The starting design is an antibody Fv directed at an I78 family peptidase inhibitor from Alphaproteobacteria, or possibly one domain of it.

Target: MACSAGTTSKVTSGRCDAAAAQTLIGKSKPTDEEARRITGATIARQIAPGQPVTHDYRAARVTLETDSASGRVVRATCG

Starting design: VH: QVQLVQSGAEVKKPGSSVKVSCKASGGSSSYPFFSWVRQAPGQGLEWMGGIMPRTGYTNYAQKFQGRVTITADESTSTAYMELSSLRSEDTAVYYCARTSLKLSDSGNYSVAFSGIWGQGTTVTVSS VL: QSALTQPASVSASPGQSITISCTGTSSDVGGFRYVSWYQQHPGKAPKLLIFDVTKRASGVSHRFSGSKSGNTASLTISGLQAEDEADYYCSSYESILSQVFGTGTKVTVL

Folding the sequences together gives this model.
């Protein structure tokens, strides 16, 4: 779970950071909590590549596309 | 041109704490990652931890978990590393580095690398 | 955190080529991992030479090249010059903000 020193009270921004989301590309599929903690998002949506999703934009959401064969994130976007 | 400027040398007693600062200047305000790396005299580079200032996410090497705290102030583009319960073996030069991101040529993974380093801060722990 | 294994030292005469190995595991160097190489002169901060296994950093001489095969990455310095005498470190990233350095190689120009 948390890898930082102690249980900090760091405030999740509630806004997904695109650069932070990019760091997930190529890594093993994270848990929803890990995705939120890393990106600052409060909503994590994890889907298969090409899976239909709503076209709405939510600043608080990170969307991860994970390849089922490799178990790795192939796309990571905010919105 | 981006530069990382670290705070000055410190002489500390065992059991105390040290806090080193690292200020980024001369470039874009978008510094997604700072890393802290130390080097004891005559020894190799040892990663201590890092931070994403924009999200507050931190990760620490297991060896330093519980003794190191890394923080950042995005508004001043400054990262900090505090190491507590100092011992003589913590005598080292402490470096900060800016970790940059690019997508690989294939786009299949994100590449991180430490392209810009601070000048180093010597911390000497002695009685 | 495991260090990546490098030879402790390598030496050669000016003009010759040397290769520095950096050996890990499939979870360090193999697989989806990528390797960077850093040069460090005495008393100086490390300087990035190579990232993503083969990519030269801006301003780095084409005499430096990198490669990877299996669980071993390699840095080759061709046309060795006096200023290449330094310590060299490989590095691999495991997770977000997590980094592992090699044991370091001292290059001596004879």
């Amino acid at each position: 779970m948390a890898c930082s020193a102690g249980t900090t009270s760091k405030v999740t921004s509630g806004r997904c950071d695109a650069a932070a989301a990019q760091t997930l590309i190529g890594k093993s599929k994270p848990t929803d909590e890990e995705a939120r903690r890393i990106t600052g998002a409060t909503i994590a949506r994890q889907i298969a590549p090409g899976q239909p999703v709503t076209h709405d934009y939510r600043a608080a959401r990170v969307t991860l596309e994970t390849d089922s064969a490799s178990g790795r994130v192939v796309r990571a976007t905010c919105g | 041109q981006v530069q990382l400027v670290q705070s000055g040398a410190e002489v500390k007693k065992p059991g105390s704490s040290v806090k080193v600062s690292c200020k980024a200047s001369g470039g874009s305000s978008s510094y997604p990652f700072f890393s802290w790396v130390r080097q004891a005299p005559g020894q190799g580079l040892e990663w201590m931890g890092g931070i994403m200032p924009r999200t507050g996410y931190t990760n620490y090497a297991q060896k330093f978990q519980g003794r190191v705290t890394i923080t950042a102030d995005e508004s001043t583009s400054t990262a900090y590393m505090e190491l507590s319960s100092l011992r003589s073996e913590d005598t080292a030069v402490y470096y900060c580095a800016r970790t940059s991101l690019k997508l690989s040529d294939s786009g299949n993974y994100s590449v991180a690398f430490s392209g810009i380093w601070g000048q180093g801060t010597t911390v000497t722990v002695s009685s | 955190q495991s260090a990546l294994t490098q030879p402790a030292s390598v030496s050669a005469s000016p003009g010759q080529s040397i290769t520095i190995s950096c050996t890990g595991t499939s979870s360090d160097v193999g697989g989806f991992r990528y390797v960077s190489w850093y040069q460090q002169h005495p008393g100086k901060a490390p300087k990035l030479l190579i990232f993503d296994v083969t990519k030269r950093a801006s301003g780095v001489s084409h005499r430096f090249s990198g490669s990877k095969s299996g669980n071993t990455a390699s840095l080759t310095i061709s046309g060795l010059q006096a200023e290449d005498e330094a310590d060299y470190y490989c590095s691999s990233y495991e997770s977000i903000l997590s980094q592992v350095f090699g044991t370091g190689t001292k290059v001596t120009v004879l």

Residues are numbered sequentially along each chain. All structures and binding changes here come from a computational model, and none has been measured.

VH Phe33 and Met52 rest against the target's helical Thr23, with Met52 also reaching Ala20 and Ile38. Further along CDR-H2, Arg54 forms a salt bridge with target Asp17, Thr55 hydrogen-bonds to the Ile38 backbone, and Tyr57 covers Arg37 and Ile38. In CDR-H3, Leu101, Leu103 and Ser110 gather around target Gln22, Thr23 and Ile25. VL Ile96 meets Thr23 and Ile38. Each variant is made from, and compared with, the best design so far, called the template.

What happens when VH M52V, T55G and S110V are combined?

Prediction: The variant is far less likely to bind, by the model, and cannot be placed reliably. Valine lacks the reach of Met52, glycine removes the Thr55 side chain from target Asp17 and Ile38 to Gly40, and Val110 replaces a hydroxyl near Gln22. Their separate effects are unknown.

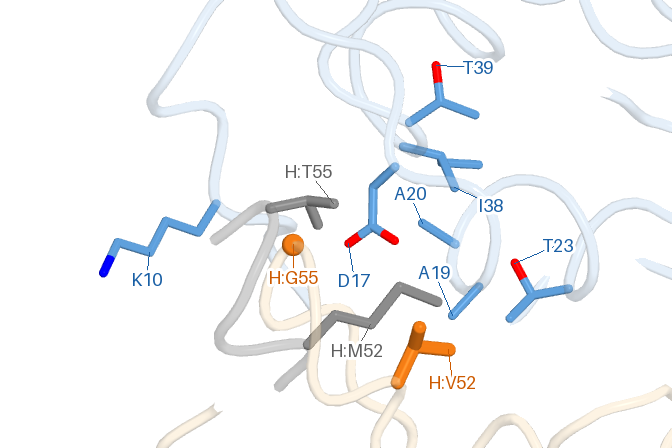
VH T55G and M52V near target Asp17, Ala20, Thr23 and Ile38, with old side chains gray, new ones orange and target residues blue. Here and below, any dashes link polar atoms that lie close in one sampled model; the text counts only contacts that most of the models share.

How does the design respond to VL F32D with I96Y?

Prediction: Binding becomes less likely, by the model. Asp32 only grazes target Gly26, Lys27 and Arg72, where Phe32 had no steady contact. Tyr96 keeps Ile38 but trades Thr23 for Leu24 and Lys27, while VH Leu103 loses target Ile25. The bulky ring may shift the fit, though either edit could be responsible.

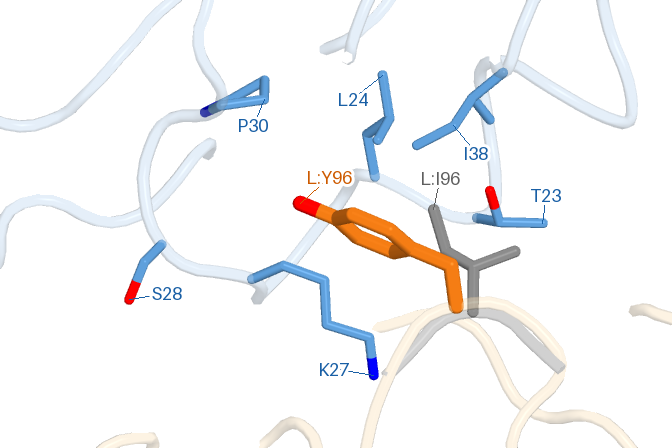
VL I96Y among target Thr23, Leu24, Lys27 and Ile38.

What follows from VH Y57R plus L103F?

Prediction: The model rates this pair far less likely to bind and finds no dependable pose. Arginine would bring positive charge beside target Arg37, and phenylalanine adds bulk where Leu103 meets Gln22 and Ile25. Either could disturb the interface.

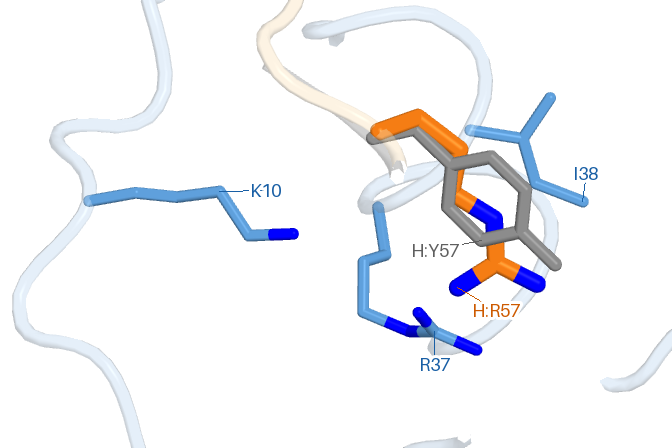
VH Y57R near target Arg37 and Ile38, laid onto the template's pose.

What does VL I96T do alone?

Prediction: It leaves the design far less likely to bind, by the model, with no convincing placement. Threonine keeps the branching of Ile96 but is smaller and polar, which suggests that the spot between target Thr23 and Ile38 prefers a nonpolar group.

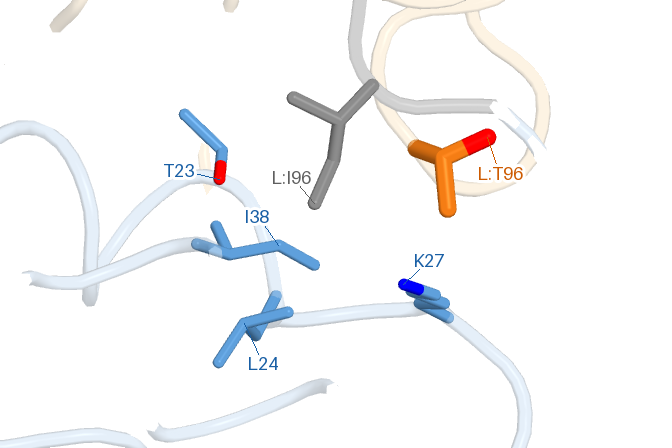
VL I96T beside target Thr23 and Ile38.

How do VH L101I and Y109L fare together?

Prediction: The variant is more likely to bind, by the model, and becomes the template. Ile101 keeps target Thr23 but releases Gln22. Leu109 settles against Gly26, which Tyr109 only brushed, and VL Tyr93 gains contact with target Lys27. A closer fit along this loop may explain the gain, but neither edit can be credited alone.

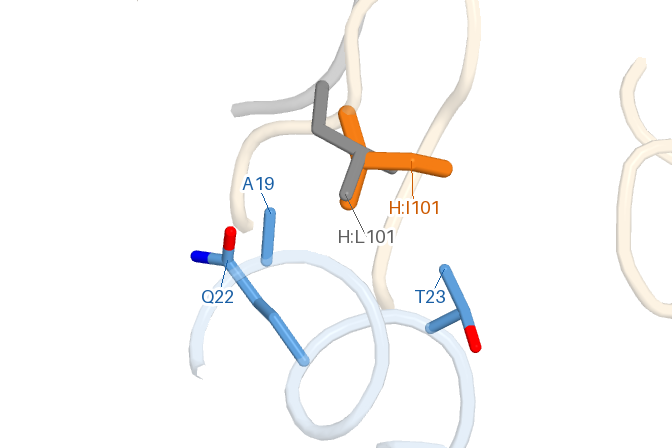
VH L101I near target Ala19, Gln22 and Thr23.

What is the effect of VH Y57Q?

Prediction: By the model, binding is far less likely, and the pose becomes uncertain. Tyr57 lays a flat ring against target Arg37 and Ile38, a surface that flexible, polar glutamine probably cannot replace.

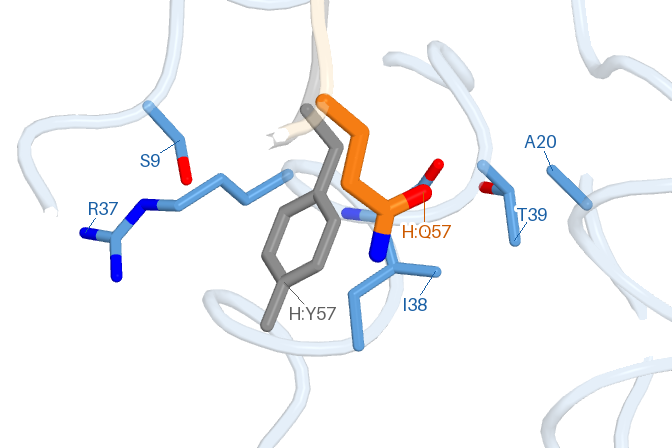
VH Y57Q near target Arg37 and Ile38, laid onto the template's pose.

What comes of VH N108L and S110V with VL I96V?

Prediction: This combination is more likely to bind, by the model, and all three edits enter the template. VL Val96 stays nonpolar and contacts target Ile38, where Ile96 had been touching Thr23 and Lys27. VH Val110 leans on target Ile25 but gives up the hydrogen bonds of Ser110 to the Gln22 and Ile25 backbones. VH Leu108 has no steady contact, whereas Asn108 skimmed Ile25 and Gly26, and VH Leu109 loses its hold on Gly26. These contacts do not clearly explain the gain.

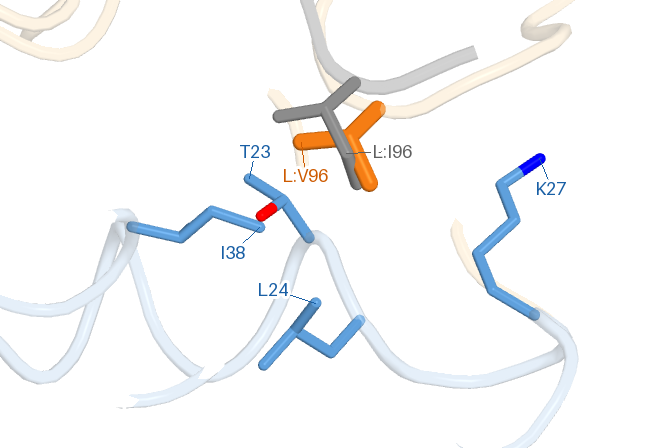
VL I96V among target Thr23, Lys27 and Ile38.

Where does VH T55F lead?

Prediction: The result is a design far less likely to bind, by the model, with no settled pose. Thr55 nestles among target Asp17, Ile38, Thr39 and Gly40 and hydrogen-bonds to the Ile38 backbone. Phenylalanine, like the earlier glycine, has no hydroxyl for that bond, and it is probably too large as well.

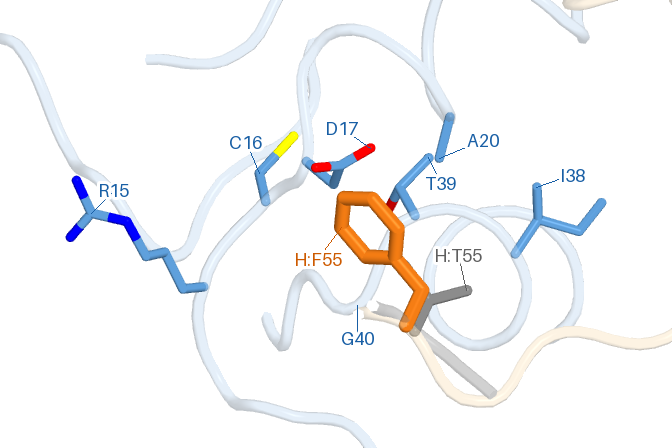
VH T55F near target Asp17, Ile38, Thr39 and Gly40, laid onto the template's pose.

What about VH L103F by itself?

Prediction: The model finds it far less likely to bind and cannot position it with confidence. Leu103 lies against target Ile25 while its backbone hydrogen-bonds to Gln22. A rigid ring may disrupt both, and this edit could have been enough to spoil the earlier pairing with Y57R.

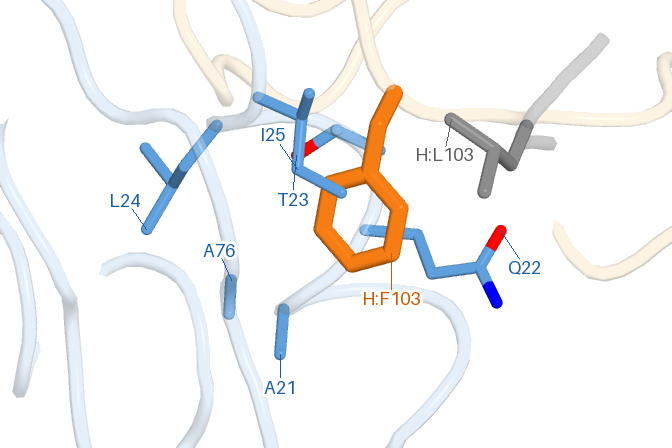
VH L103F near target Gln22 and Ile25, laid onto the template's pose.

What results from VH R54Q and G56L with VL S95L?

Prediction: Binding is far less likely, by the model, and no reliable complex emerges. Neutral glutamine cannot keep the salt bridge from Arg54 to target Asp17. VH Gly56 has no steady contact, but leucine might strain its loop, and VL Ser95 only skims target Lys27. The lost charge is a plausible cause, though it is not isolated.

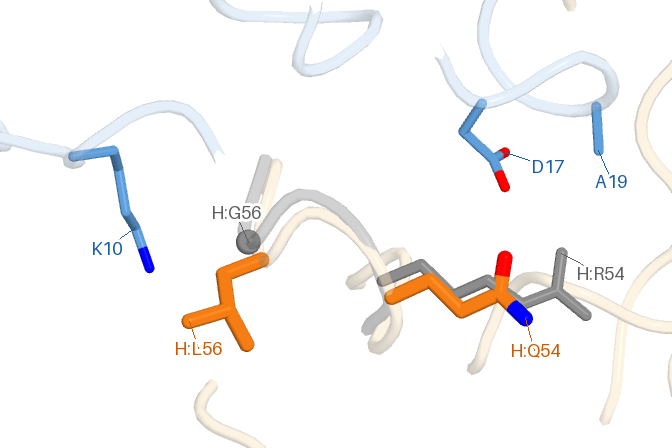
VH R54Q and G56L near target Lys10, Asp17 and Ala19, laid onto the template's pose.

How does VH V110S compare with the template?

Prediction: Restoring serine makes the design more likely to bind, by the model, and this becomes the template. Val110 simply rested on target Ile25, whereas Ser110 hydrogen-bonds to the Gln22 backbone and pairs its own backbone with that of Ile25. This exposed backbone seems to favor a small polar partner. The earlier three-edit gain therefore probably came from VH N108L, VL I96V or both.

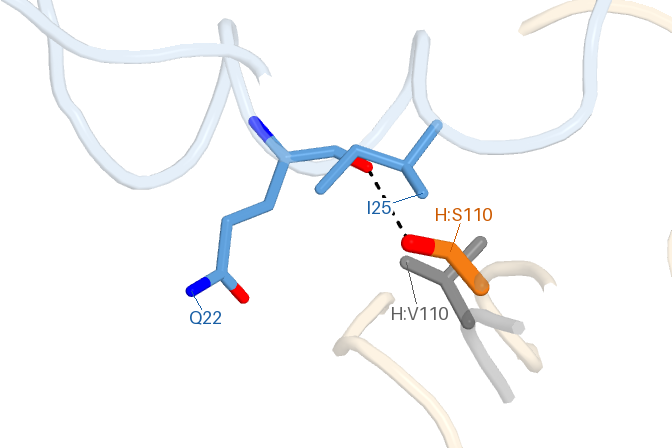
VH V110S beside target Gln22 and Ile25.

What happens with VH Y57W?

Prediction: Tryptophan makes binding far less likely, by the model, and leaves the pose unresolved. An aromatic ring alone is apparently not enough against target Arg37 and Ile38. Since glutamine and, in a pair, arginine also fare badly, the particular shape or hydroxyl of tyrosine may matter.

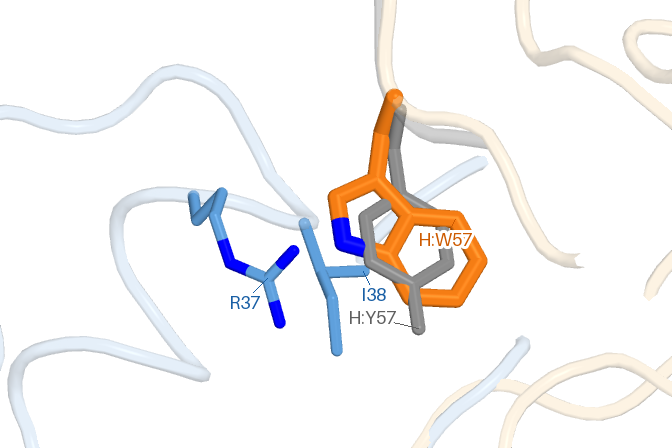
VH Y57W near target Arg37 and Ile38, laid onto the template's pose.

How does the pair VH R54G and L108Y perform?

Prediction: It is far less likely to bind, by the model, and has no trustworthy placement. Glycine removes the salt bridge to target Asp17, while tyrosine enlarges a residue that only brushes Ile25 and Gly26. Both variants lacking Arg54 fare poorly, although both carry other edits.

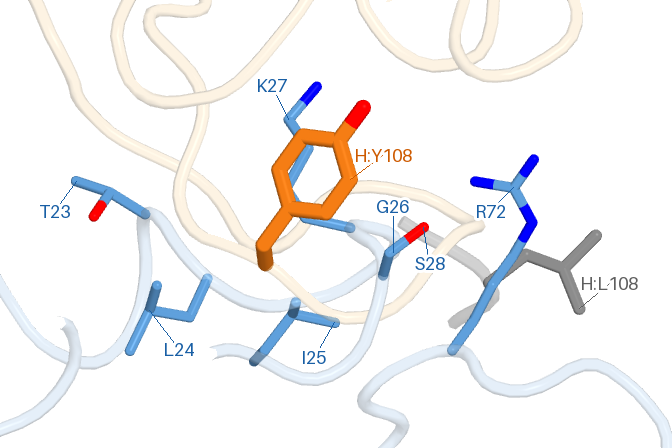
VH L108Y near target Ile25, Gly26 and Lys27, laid onto the template's pose.

What does VH L109I change?

Prediction: The model judges the variant far less likely to bind, with no secure pose. Leu109 only lightly touches target Ile25 and Gly26, so the contacts do not explain so large a drop. Branching closer to the backbone may alter the shape of CDR-H3.

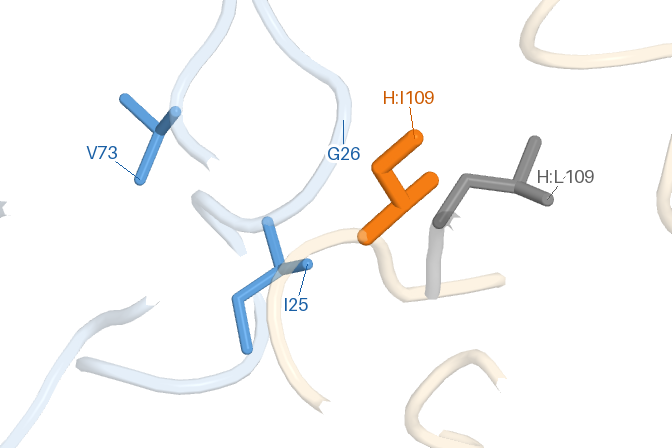
VH L109I near target Ile25 and Gly26, laid onto the template's pose.

What is the outcome of VH F33H with L109F?

Prediction: Together they are far less likely to bind, by the model, and the placement is unreliable. Histidine puts a more polar ring where Phe33 meets target Ala19 and Thr23. Phe109 adds bulk near Ile25 and Gly26, although the starting design accommodates tyrosine there. The effects cannot be separated.

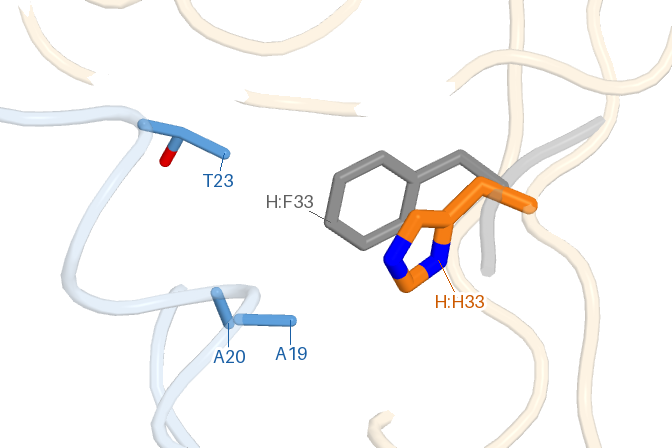
VH F33H near target Ala19, Ala20 and Thr23, laid onto the template's pose.

The best design overall is the template produced by V110S. It differs from the start by VH L101I, N108L and Y109L and VL I96V. By the model, it is far more likely to bind than the start, and its interface is confidently predicted.

Final design: VH: QVQLVQSGAEVKKPGSSVKVSCKASGGSSSYPFFSWVRQAPGQGLEWMGGIMPRTGYTNYAQKFQGRVTITADESTSTAYMELSSLRSEDTAVYYCARTSIKLSDSGLLSVAFSGIWGQGTTVTVSS VL: QSALTQPASVSASPGQSITISCTGTSSDVGGFRYVSWYQQHPGKAPKLLIFDVTKRASGVSHRFSGSKSGNTASLTISGLQAEDEADYYCSSYESVLSQVFGTGTKVTVL

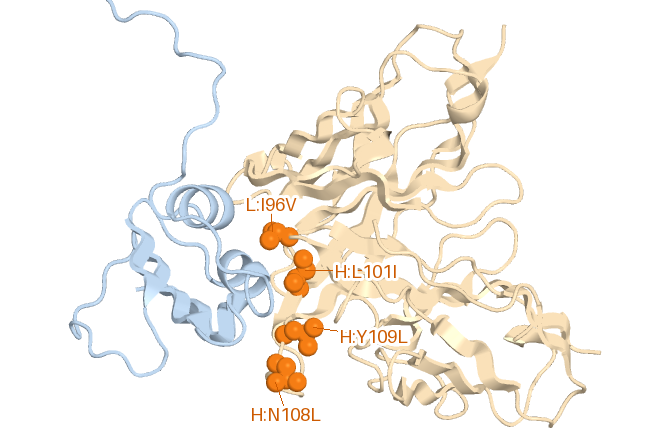
The final complex, with the target pale blue, the binder pale orange and side chains that differ from the start as orange spheres.

The predictions favor nonpolar cover for the target's helical Ala19, Ala20, Thr23 and Ile38, supplied by VH Pro32, Phe33, Met52 and Ile101 and VL Val96. Around this patch, they favor a positive VH Arg54 facing Asp17, a small hydroxyl-bearing VH Thr55 at the Ile38 backbone, and VH Tyr57 over Arg37. Near target Gln22 and Ile25, the preference is for leucine at VH 103 and 109 and a hydrogen-bonding serine at VH 110. VL Tyr93 and Glu94 add hydrogen bonds to the Thr23 backbone and Lys27, respectively, though neither residue is varied.

The clearest things to avoid, by the model, are phenylalanine at VH 55 or 103, glutamine or tryptophan at VH 57, isoleucine at VH 109, valine at VH 110 and threonine at VL 96. Removing VH Arg54 also looks unfavorable, but that evidence comes only from combined edits.